# Fitting a minibinder to a helix-turn-helix domain

An isoleucine on one of the target's helices lies in the middle of this binding site, with leucines and valines nearby and charged residues around the edge. The target is a helix-turn-helix domain protein, and the binder is an 89-residue minibinder that meets it with its second and third helices.

Target sequence: MAEKEYEGIGYRMNRFRCNKRMTRTDLSNVTGIPVDKIISYERGLELPTELEMLKISIVLEVHWDDIIFPGGRPQYV

Starting binder: SEELEDLKEFYERIKKVFDKLKKLIEEGEFSDEVKELFENMKQTKDVIRLIIKEAGGEIEESNKNFLEVARNKLIEYAGKLIELIKEEQ

Structure prediction before any mutation:
């Protein structure tokens, strides 16, 4: 089911944004991503594009794989 | 545009700093903090390169706020890395 497919990623994105004390509008203004897209991403309805994910990661001061993976950065082999 | 050319010049300068830092980090053993900052610098530098590549002669308005943030972060990352590498050698 598409909504559940991305829920973990959206949840972590939301958590990181709130940790930075940024509203969705704040994130939208800095990244240039429309607020309705940020809402959709945080609800797990779709994924950001590669460029959008990178911009979000940079602004929120996390690595993109901290958003993608439930445990944060995976162990690299 | 003048803004795009300024961004390209910034990128070239940060790329030179990045390459020097990469060589230093590859030639030594450094803390997880150094490695994390280096990866952050790489990611941020690469996003700026992608924005330059996709620009059609001028910077899209939607990217201007992000680029201000990204440039400031790159300067910060470079400064912290130089400081930490000096301390850890």
């Amino acid at each position: 089911m598409a909504e559940k497919e991305y829920e973990g990623i959206g949840y972590r994105m939301n958590r990181f944004r709130c940790n930075k004390r940024m509203t969705r509008t704040d994130l939208s203004n800095v990244t240039g991503i429309p607020v309705d897209k940020i809402i959709s991403y945080e609800r797990g309805l779709e994924l950001p594009t590669e460029l959008e994910m990178l911009k979000i990661s940079i602004v929120l001061e996390v690595h993109w794989d901290d958003i993608i993976f439930p445990g944060g950065r995976p162990q690299y082999v | 545009s003048e803004e795009l050319e300024d961004l390209k010049e910034f990128y070239e300068r940060i790329k030179k700093v990045f390459d020097k830092l990469k060589k230093l980090i590859e030639e030594g053993e450094f803390s997880d903090e150094v490695k994390e900052l280096f990866e952050n610098m790489k990611q941020t530098k690469d996003v700026i390169r992608l924005i330059i590549k996709e620009a059609g002669g001028e910077i899209e308005e939607s990217n201007k706020n992000f680029l201000e943030v990204a440039r400031n972060k790159l300067i910060e990352y470079a400064g912290k890395l130089i400081e930490l590498i000096k301390e850890e050698q």

Nothing here is measured at the bench: all structures and effects on binding are model predictions. Each variant is built on, and compared with, the best design so far, called the baseline. Residues belong to the binder unless marked as the target's.

## V47->F + N65->T

Q: V47, on helix 2, rests on target L54 and I58. N65, on helix 3, touches target V30 and hydrogen-bonds to the backbone of target N29. What follows from V47->F + N65->T?

A: The variant ranks about level, and the baseline stays. F47 extends its reach to target L51 and K55, while T65 makes no lasting contact and F66 loses its backbone hydrogen bond to target V30. Gains along helix 2 may offset losses along helix 3.

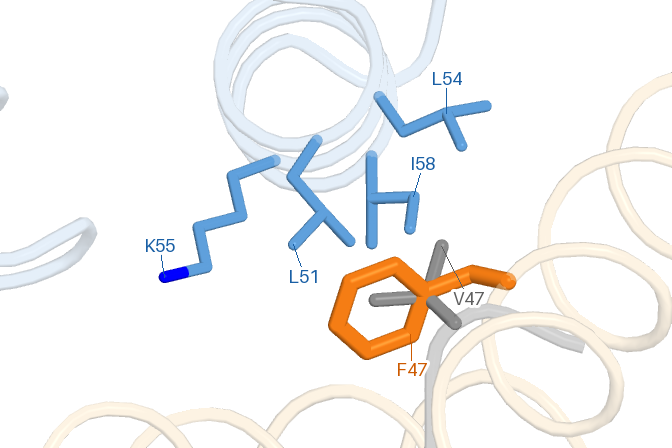
V47->F beside target L51, L54, K55 and I58, with the old side chain in gray, the new one in orange and target residues in blue. Dashes in these pictures mark polar contacts in a single prediction; some don't hold up in repeat predictions, and the text doesn't count them.

## E54->N + N65->D

Q: E54, on helix 2, only grazes target L51, and N65 bonds to the backbone of target N29. How does E54->N + N65->D fare?

A: It ranks far lower, with no reliable binding pose. Aspartate lacks asparagine's hydrogen-bond-donating amide, which may matter here, but E54->N could also contribute.

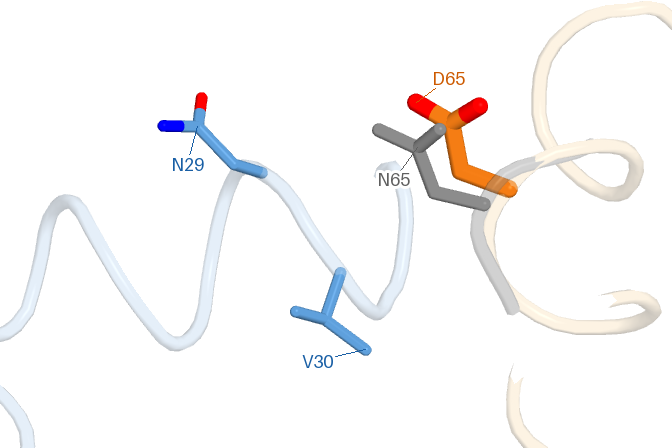
N65->D with target N29 and V30.

## E39->Q + N63->H

Q: E39, on helix 2, has no regular partner on the target. N63, on helix 3, hydrogen-bonds to target K55. What does E39->Q + N63->H do?

A: The pair is predicted to stabilize the complex, and both swaps enter the baseline. H63 keeps the bond to target K55, and Q39 still has no lasting contact. These contacts do not explain the gain, and neither swap can be credited alone.

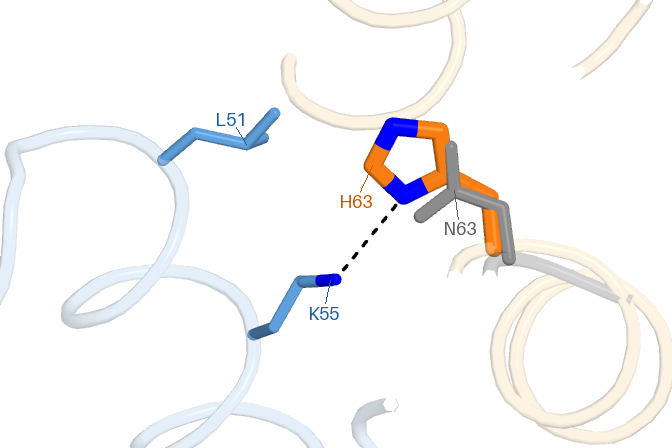
N63->H with target L51 and K55.

## Q39->D + H63->N

Q: Q39 makes no persistent contact, and H63 bonds to target K55. Where does Q39->D + H63->N rank?

A: Lower, so the baseline holds. D39 forms a salt bridge with target R73 and N63 still bonds to target K55, but Q43 loses a hydrogen bond to target H63. The result fits a preference for histidine at 63, for an uncharged residue over an acid at 39, or both. A new salt bridge does not guarantee a gain.

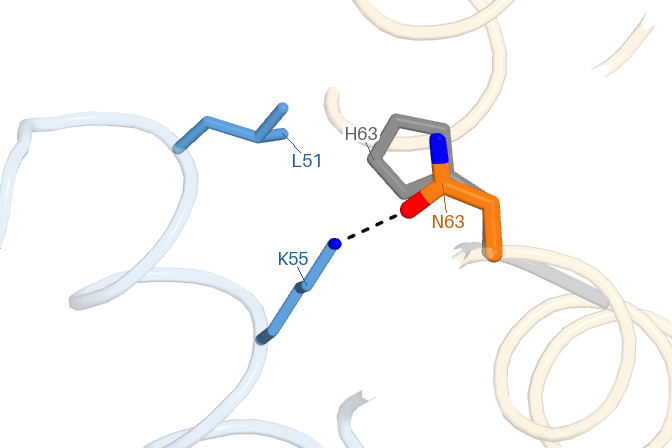
H63->N with target L51 and K55.

## V47->N + F66->K

Q: V47 covers target L54 and I58. F66, on helix 3, lies against target K55, I58 and V59, and its backbone bonds to that of target V30. What comes of V47->N + F66->K?

A: These swaps are predicted to destabilize the complex severely, and no dependable pose emerges. Both put polar groups against a greasy surface, where shedding water is probably too costly.

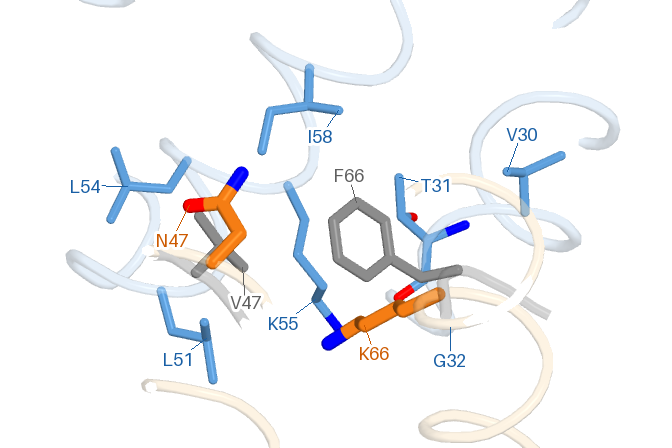
F66->K and V47->N laid onto the earlier design's pose, with target V30, T31, G32, L51, L54, K55 and I58.

## T44->D + F66->M

Q: T44, on helix 2, touches target I58, as does the ring of F66. What is the effect of T44->D + F66->M?

A: The pair is expected to hurt a great deal. D44 still meets target I58, and M66 reaches target K55, I58 and V59, but the backbone bond to target V30 is gone. Q43 trades its bonds to target S57 and H63 for one to the backbone of target W64. An acid probably suits the isoleucine poorly, and flexible methionine may not fill the space as a ring does.

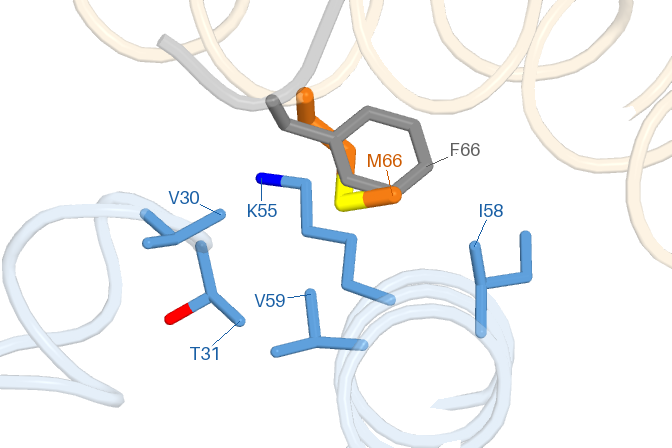
F66->M with target V30, T31, K55, I58 and V59.

## L50->I + F66->Y

Q: L50, on helix 2, brushes target L54, while F66 sits against target K55, I58 and V59. How does L50->I + F66->Y compare?

A: It falls far down the ranking and yields no trustworthy pose. Tyrosine adds just a hydroxyl to the ring, which may lack room or a bonding partner here, although L50->I could share the blame.

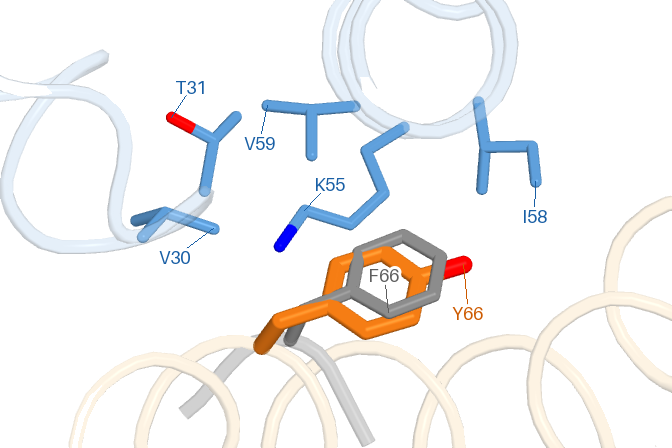
F66->Y with target V30, T31, K55, I58 and V59.

## Q43->R + F66->L

Q: Q43, on helix 2, leans on target I58 and hydrogen-bonds to target S57 and H63. F66 also covers target I58. What happens with Q43->R + F66->L?

A: A large destabilization is predicted, and the binder's placement is uncertain. Arginine is longer than glutamine and its side chain cannot accept hydrogen bonds, while leucine lacks phenylalanine's broad face. Either could spoil the fit.

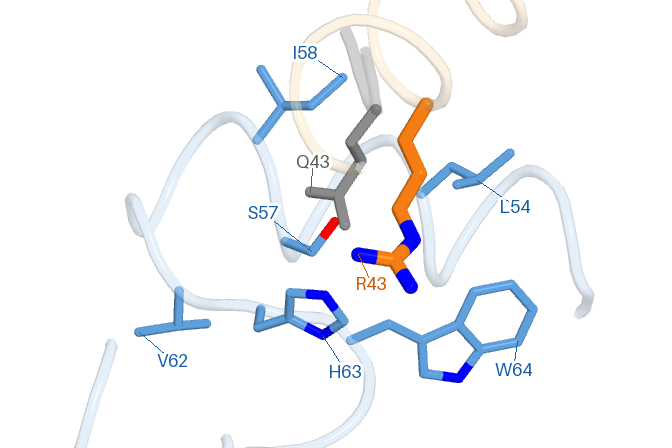
Q43->R with target L54, S57, I58, V62, H63 and W64.

## T44->A + E54->K

Q: T44 rests on target I58, and E54 is at the fringe of target L51. What does T44->A + E54->K bring?

A: The variant is expected to hurt. A44 still touches target I58, K54 finds no regular partner, and Q43 loses its bonds to target S57 and H63. Trimming threonine may loosen the local packing, though the charge reversal at 54 could matter too.

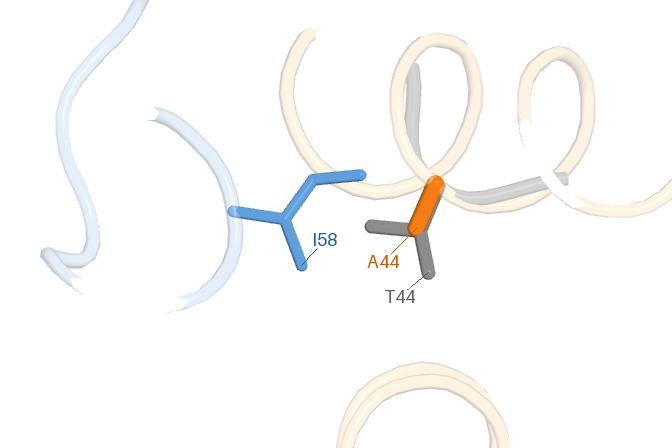
T44->A with target I58.

## M41->F + V47->A

Q: M41, on helix 2, makes no sustained contact with the target, and V47 lies on target L54 and I58. How does M41->F + V47->A turn out?

A: It is predicted to stabilize the complex greatly, and both swaps join the baseline. F41 stays off the interface, and A47 keeps only target L54. Q43 gives up its bonds to target S57 and H63 but now lies against target W64 and bonds to its backbone, while L50 gains target E50. Alanine may let helix 2 settle differently, or F41 may repack the binder itself; their shares cannot be separated.

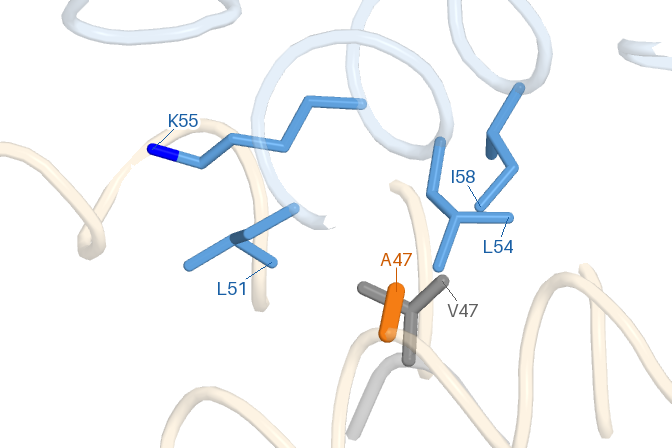
V47->A with target L51, L54, K55 and I58.

## K35->R + D46->E

Q: On helix 2, K35 has no lasting target contact and D46 skims target L54. What is the result of K35->R + D46->E?

A: No real change is predicted, and neither swap is kept. R35 grazes target Y76. E46 packs against target L54 but also nears the negative charge of target E50, so repulsion may cancel the added contact.

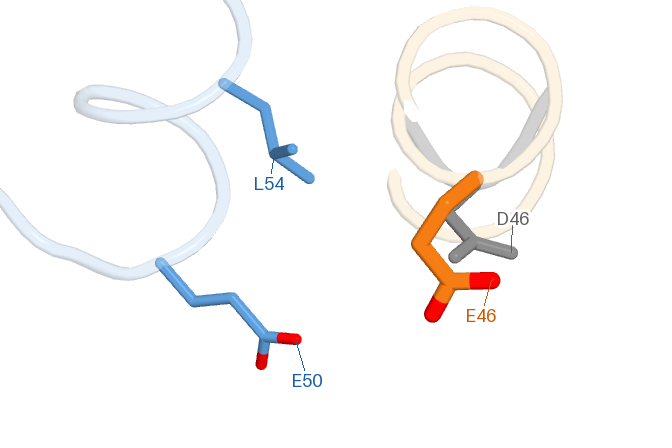
D46->E with target E50 and L54.

## Q39->W + F66->D

Q: Q39 now lightly touches target H63, R73 and Y76, and F66 remains on target K55, I58 and V59. How does Q39->W + F66->D rank?

A: Much lower, without a credible pose. A short, charged aspartate probably cannot replace a ring on this largely nonpolar patch, and the bulky tryptophan may add crowding.

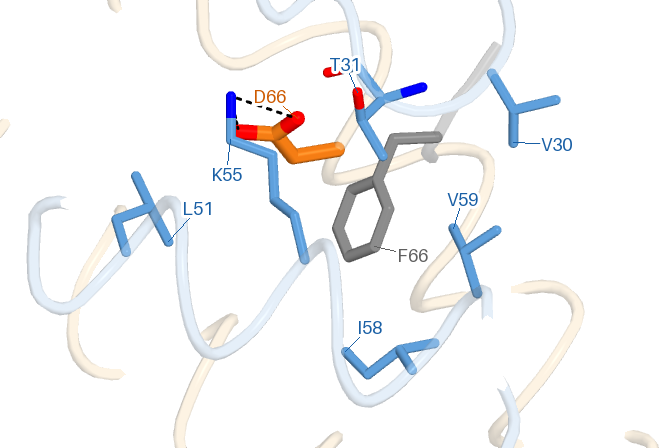
F66->D with target V30, T31, L51, K55, I58 and V59.

## Q43->N + H63->Y

Q: Q43 nestles against target I58, H63 and W64 and bonds to the backbone of target V62 and W64. The binder's H63 touches and bonds to target K55. What follows from Q43->N + H63->Y?

A: The swaps are expected to hurt badly. N43 touches only target L54, Y63 shifts to target L51, and the hydrogen bonds at both positions vanish. Asparagine is probably too short to reach the target backbone, and tyrosine may be too large to stand in for histidine.

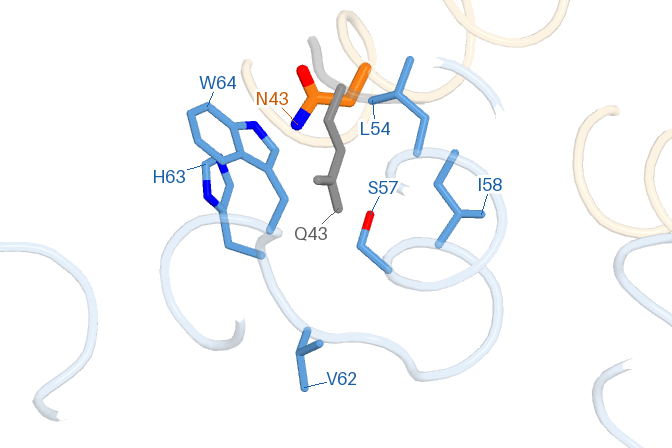
Q43->N with target L54, S57, I58, V62, H63 and W64.

## L50->R + H63->Q

Q: L50 lies across target E50 and L51, and H63 both packs against and bonds to target K55. What does L50->R + H63->Q do?

A: This pair is predicted to destabilize the complex. R50 forms a salt bridge with target E50 but leaves target L51. Q63 keeps the bond to target K55 without the packing. The lost packing may be worth more than the new charge pair.

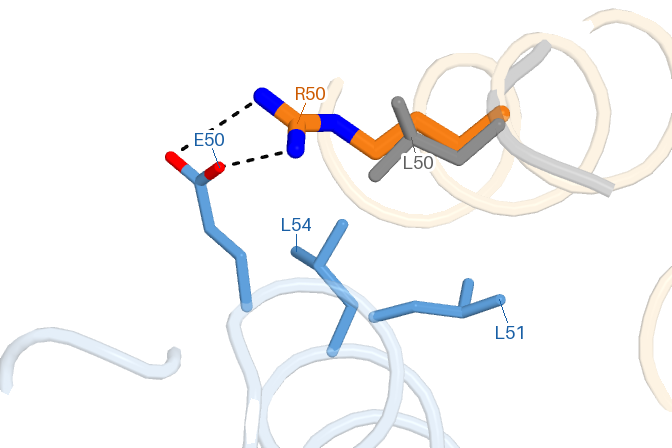
L50->R with target E50, L51 and L54.

## N40->V + L50->I

Q: N40, on helix 2, just reaches target H63, and L50 covers target E50 and L51. How does N40->V + L50->I compare?

A: The ranking is essentially unchanged, as is the baseline. Both new residues keep the old contacts. Isoleucine seems acceptable at 50, which points toward F66->Y as the cause of the earlier drop with L50->I, though that was on a different baseline.

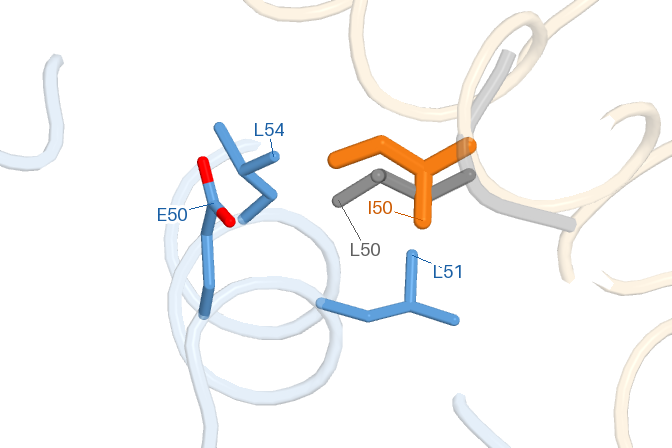
L50->I with target E50, L51 and L54.

## E36->D + Q39->K

Q: E36, on helix 2, rests against target R73, and Q39 brushes target H63, R73 and Y76. What comes of E36->D + Q39->K?

A: It is expected neither to help nor to hurt, and is not carried forward. The shorter D36 loses target R73, while K39 lies against target H63 and forms a salt bridge with target D65. The loss and gain may balance, or these edge contacts may count for little.

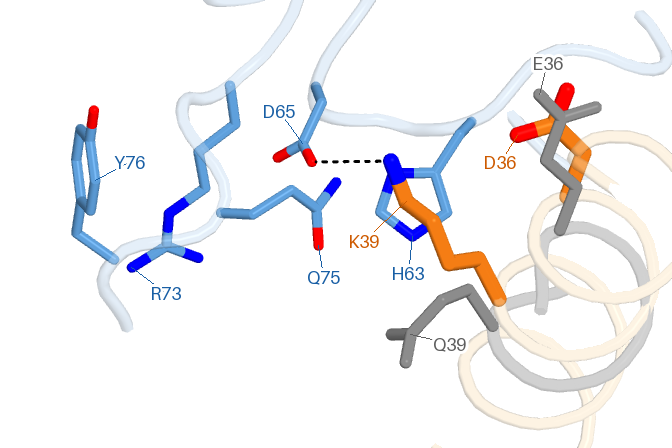
Q39->K and E36->D with target H63, D65, R73, Q75 and Y76.

## A47->P + N65->D

Q: A47 touches target L54, while N65 touches target V30 and bonds to the backbone of target N29. What is the effect of A47->P + N65->D?

A: The variant ranks lower and is set aside. P47 reaches target L54 and I58, D65 keeps target V30 but loses the hydrogen bond, and F66 slips off target V59. Proline may distort helix 2. Aspartate may also be unwelcome at 65, since the variant with uncharged threonine lost the same bond and held its rank.

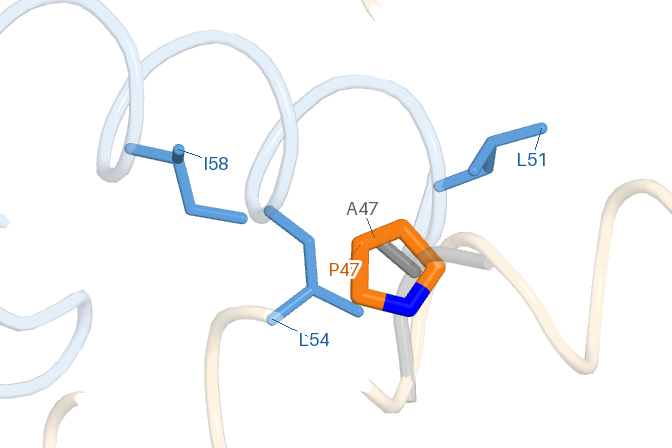
A47->P with target L51, L54 and I58.

## The best design

The best design carries E39->Q + M41->F + V47->A + N63->H. It ranks far higher than the start, and its interface is predicted with confidence.

Final binder: SEELEDLKEFYERIKKVFDKLKKLIEEGEFSDEVKELFQNFKQTKDAIRLIIKEAGGEIEESHKNFLEVARNKLIEYAGKLIELIKEEQ

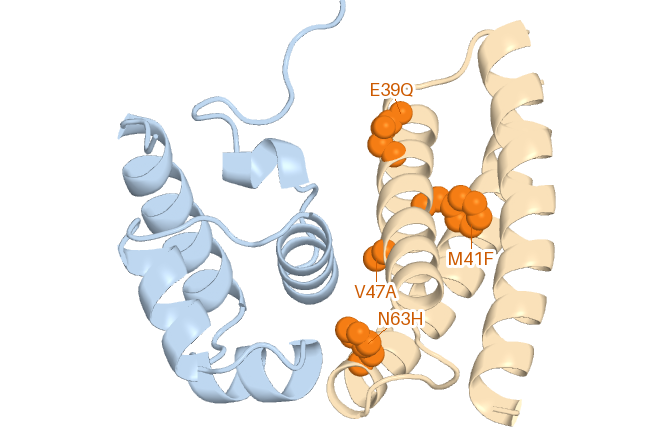
The final complex, with the target in pale blue, the binder in pale orange and side chains that differ from the start as orange spheres.

## What this target wants

The predictions favor nonpolar packing around target L51, L54, I58 and V59, framed by well-placed hydrogen bonds. Because all swaps came in pairs, each preference is an inference.

Phenylalanine at 66 has the most consistent support: every variant replacing it ranks far lower, even with methionine, leucine or tyrosine. Glutamine at 43 reaches the backbone of target V62 and W64, histidine at 63 engages target K55, and asparagine at 65 bonds to target N29. Along helix 2, the predictions favor threonine at 44, alanine at 47 together with phenylalanine at 41, and leucine or isoleucine at 50. I51 on target L51, and K73 beside target I58 and E61, complete the interface but are not varied.

The predictions argue against polar or charged groups on the nonpolar patch, proline at 47, aspartate at 65, and a longer or shorter side chain at 43. Edge positions such as 35, 36 and 40 appear more forgiving, but no variant that adds a salt bridge at the rim ranks higher.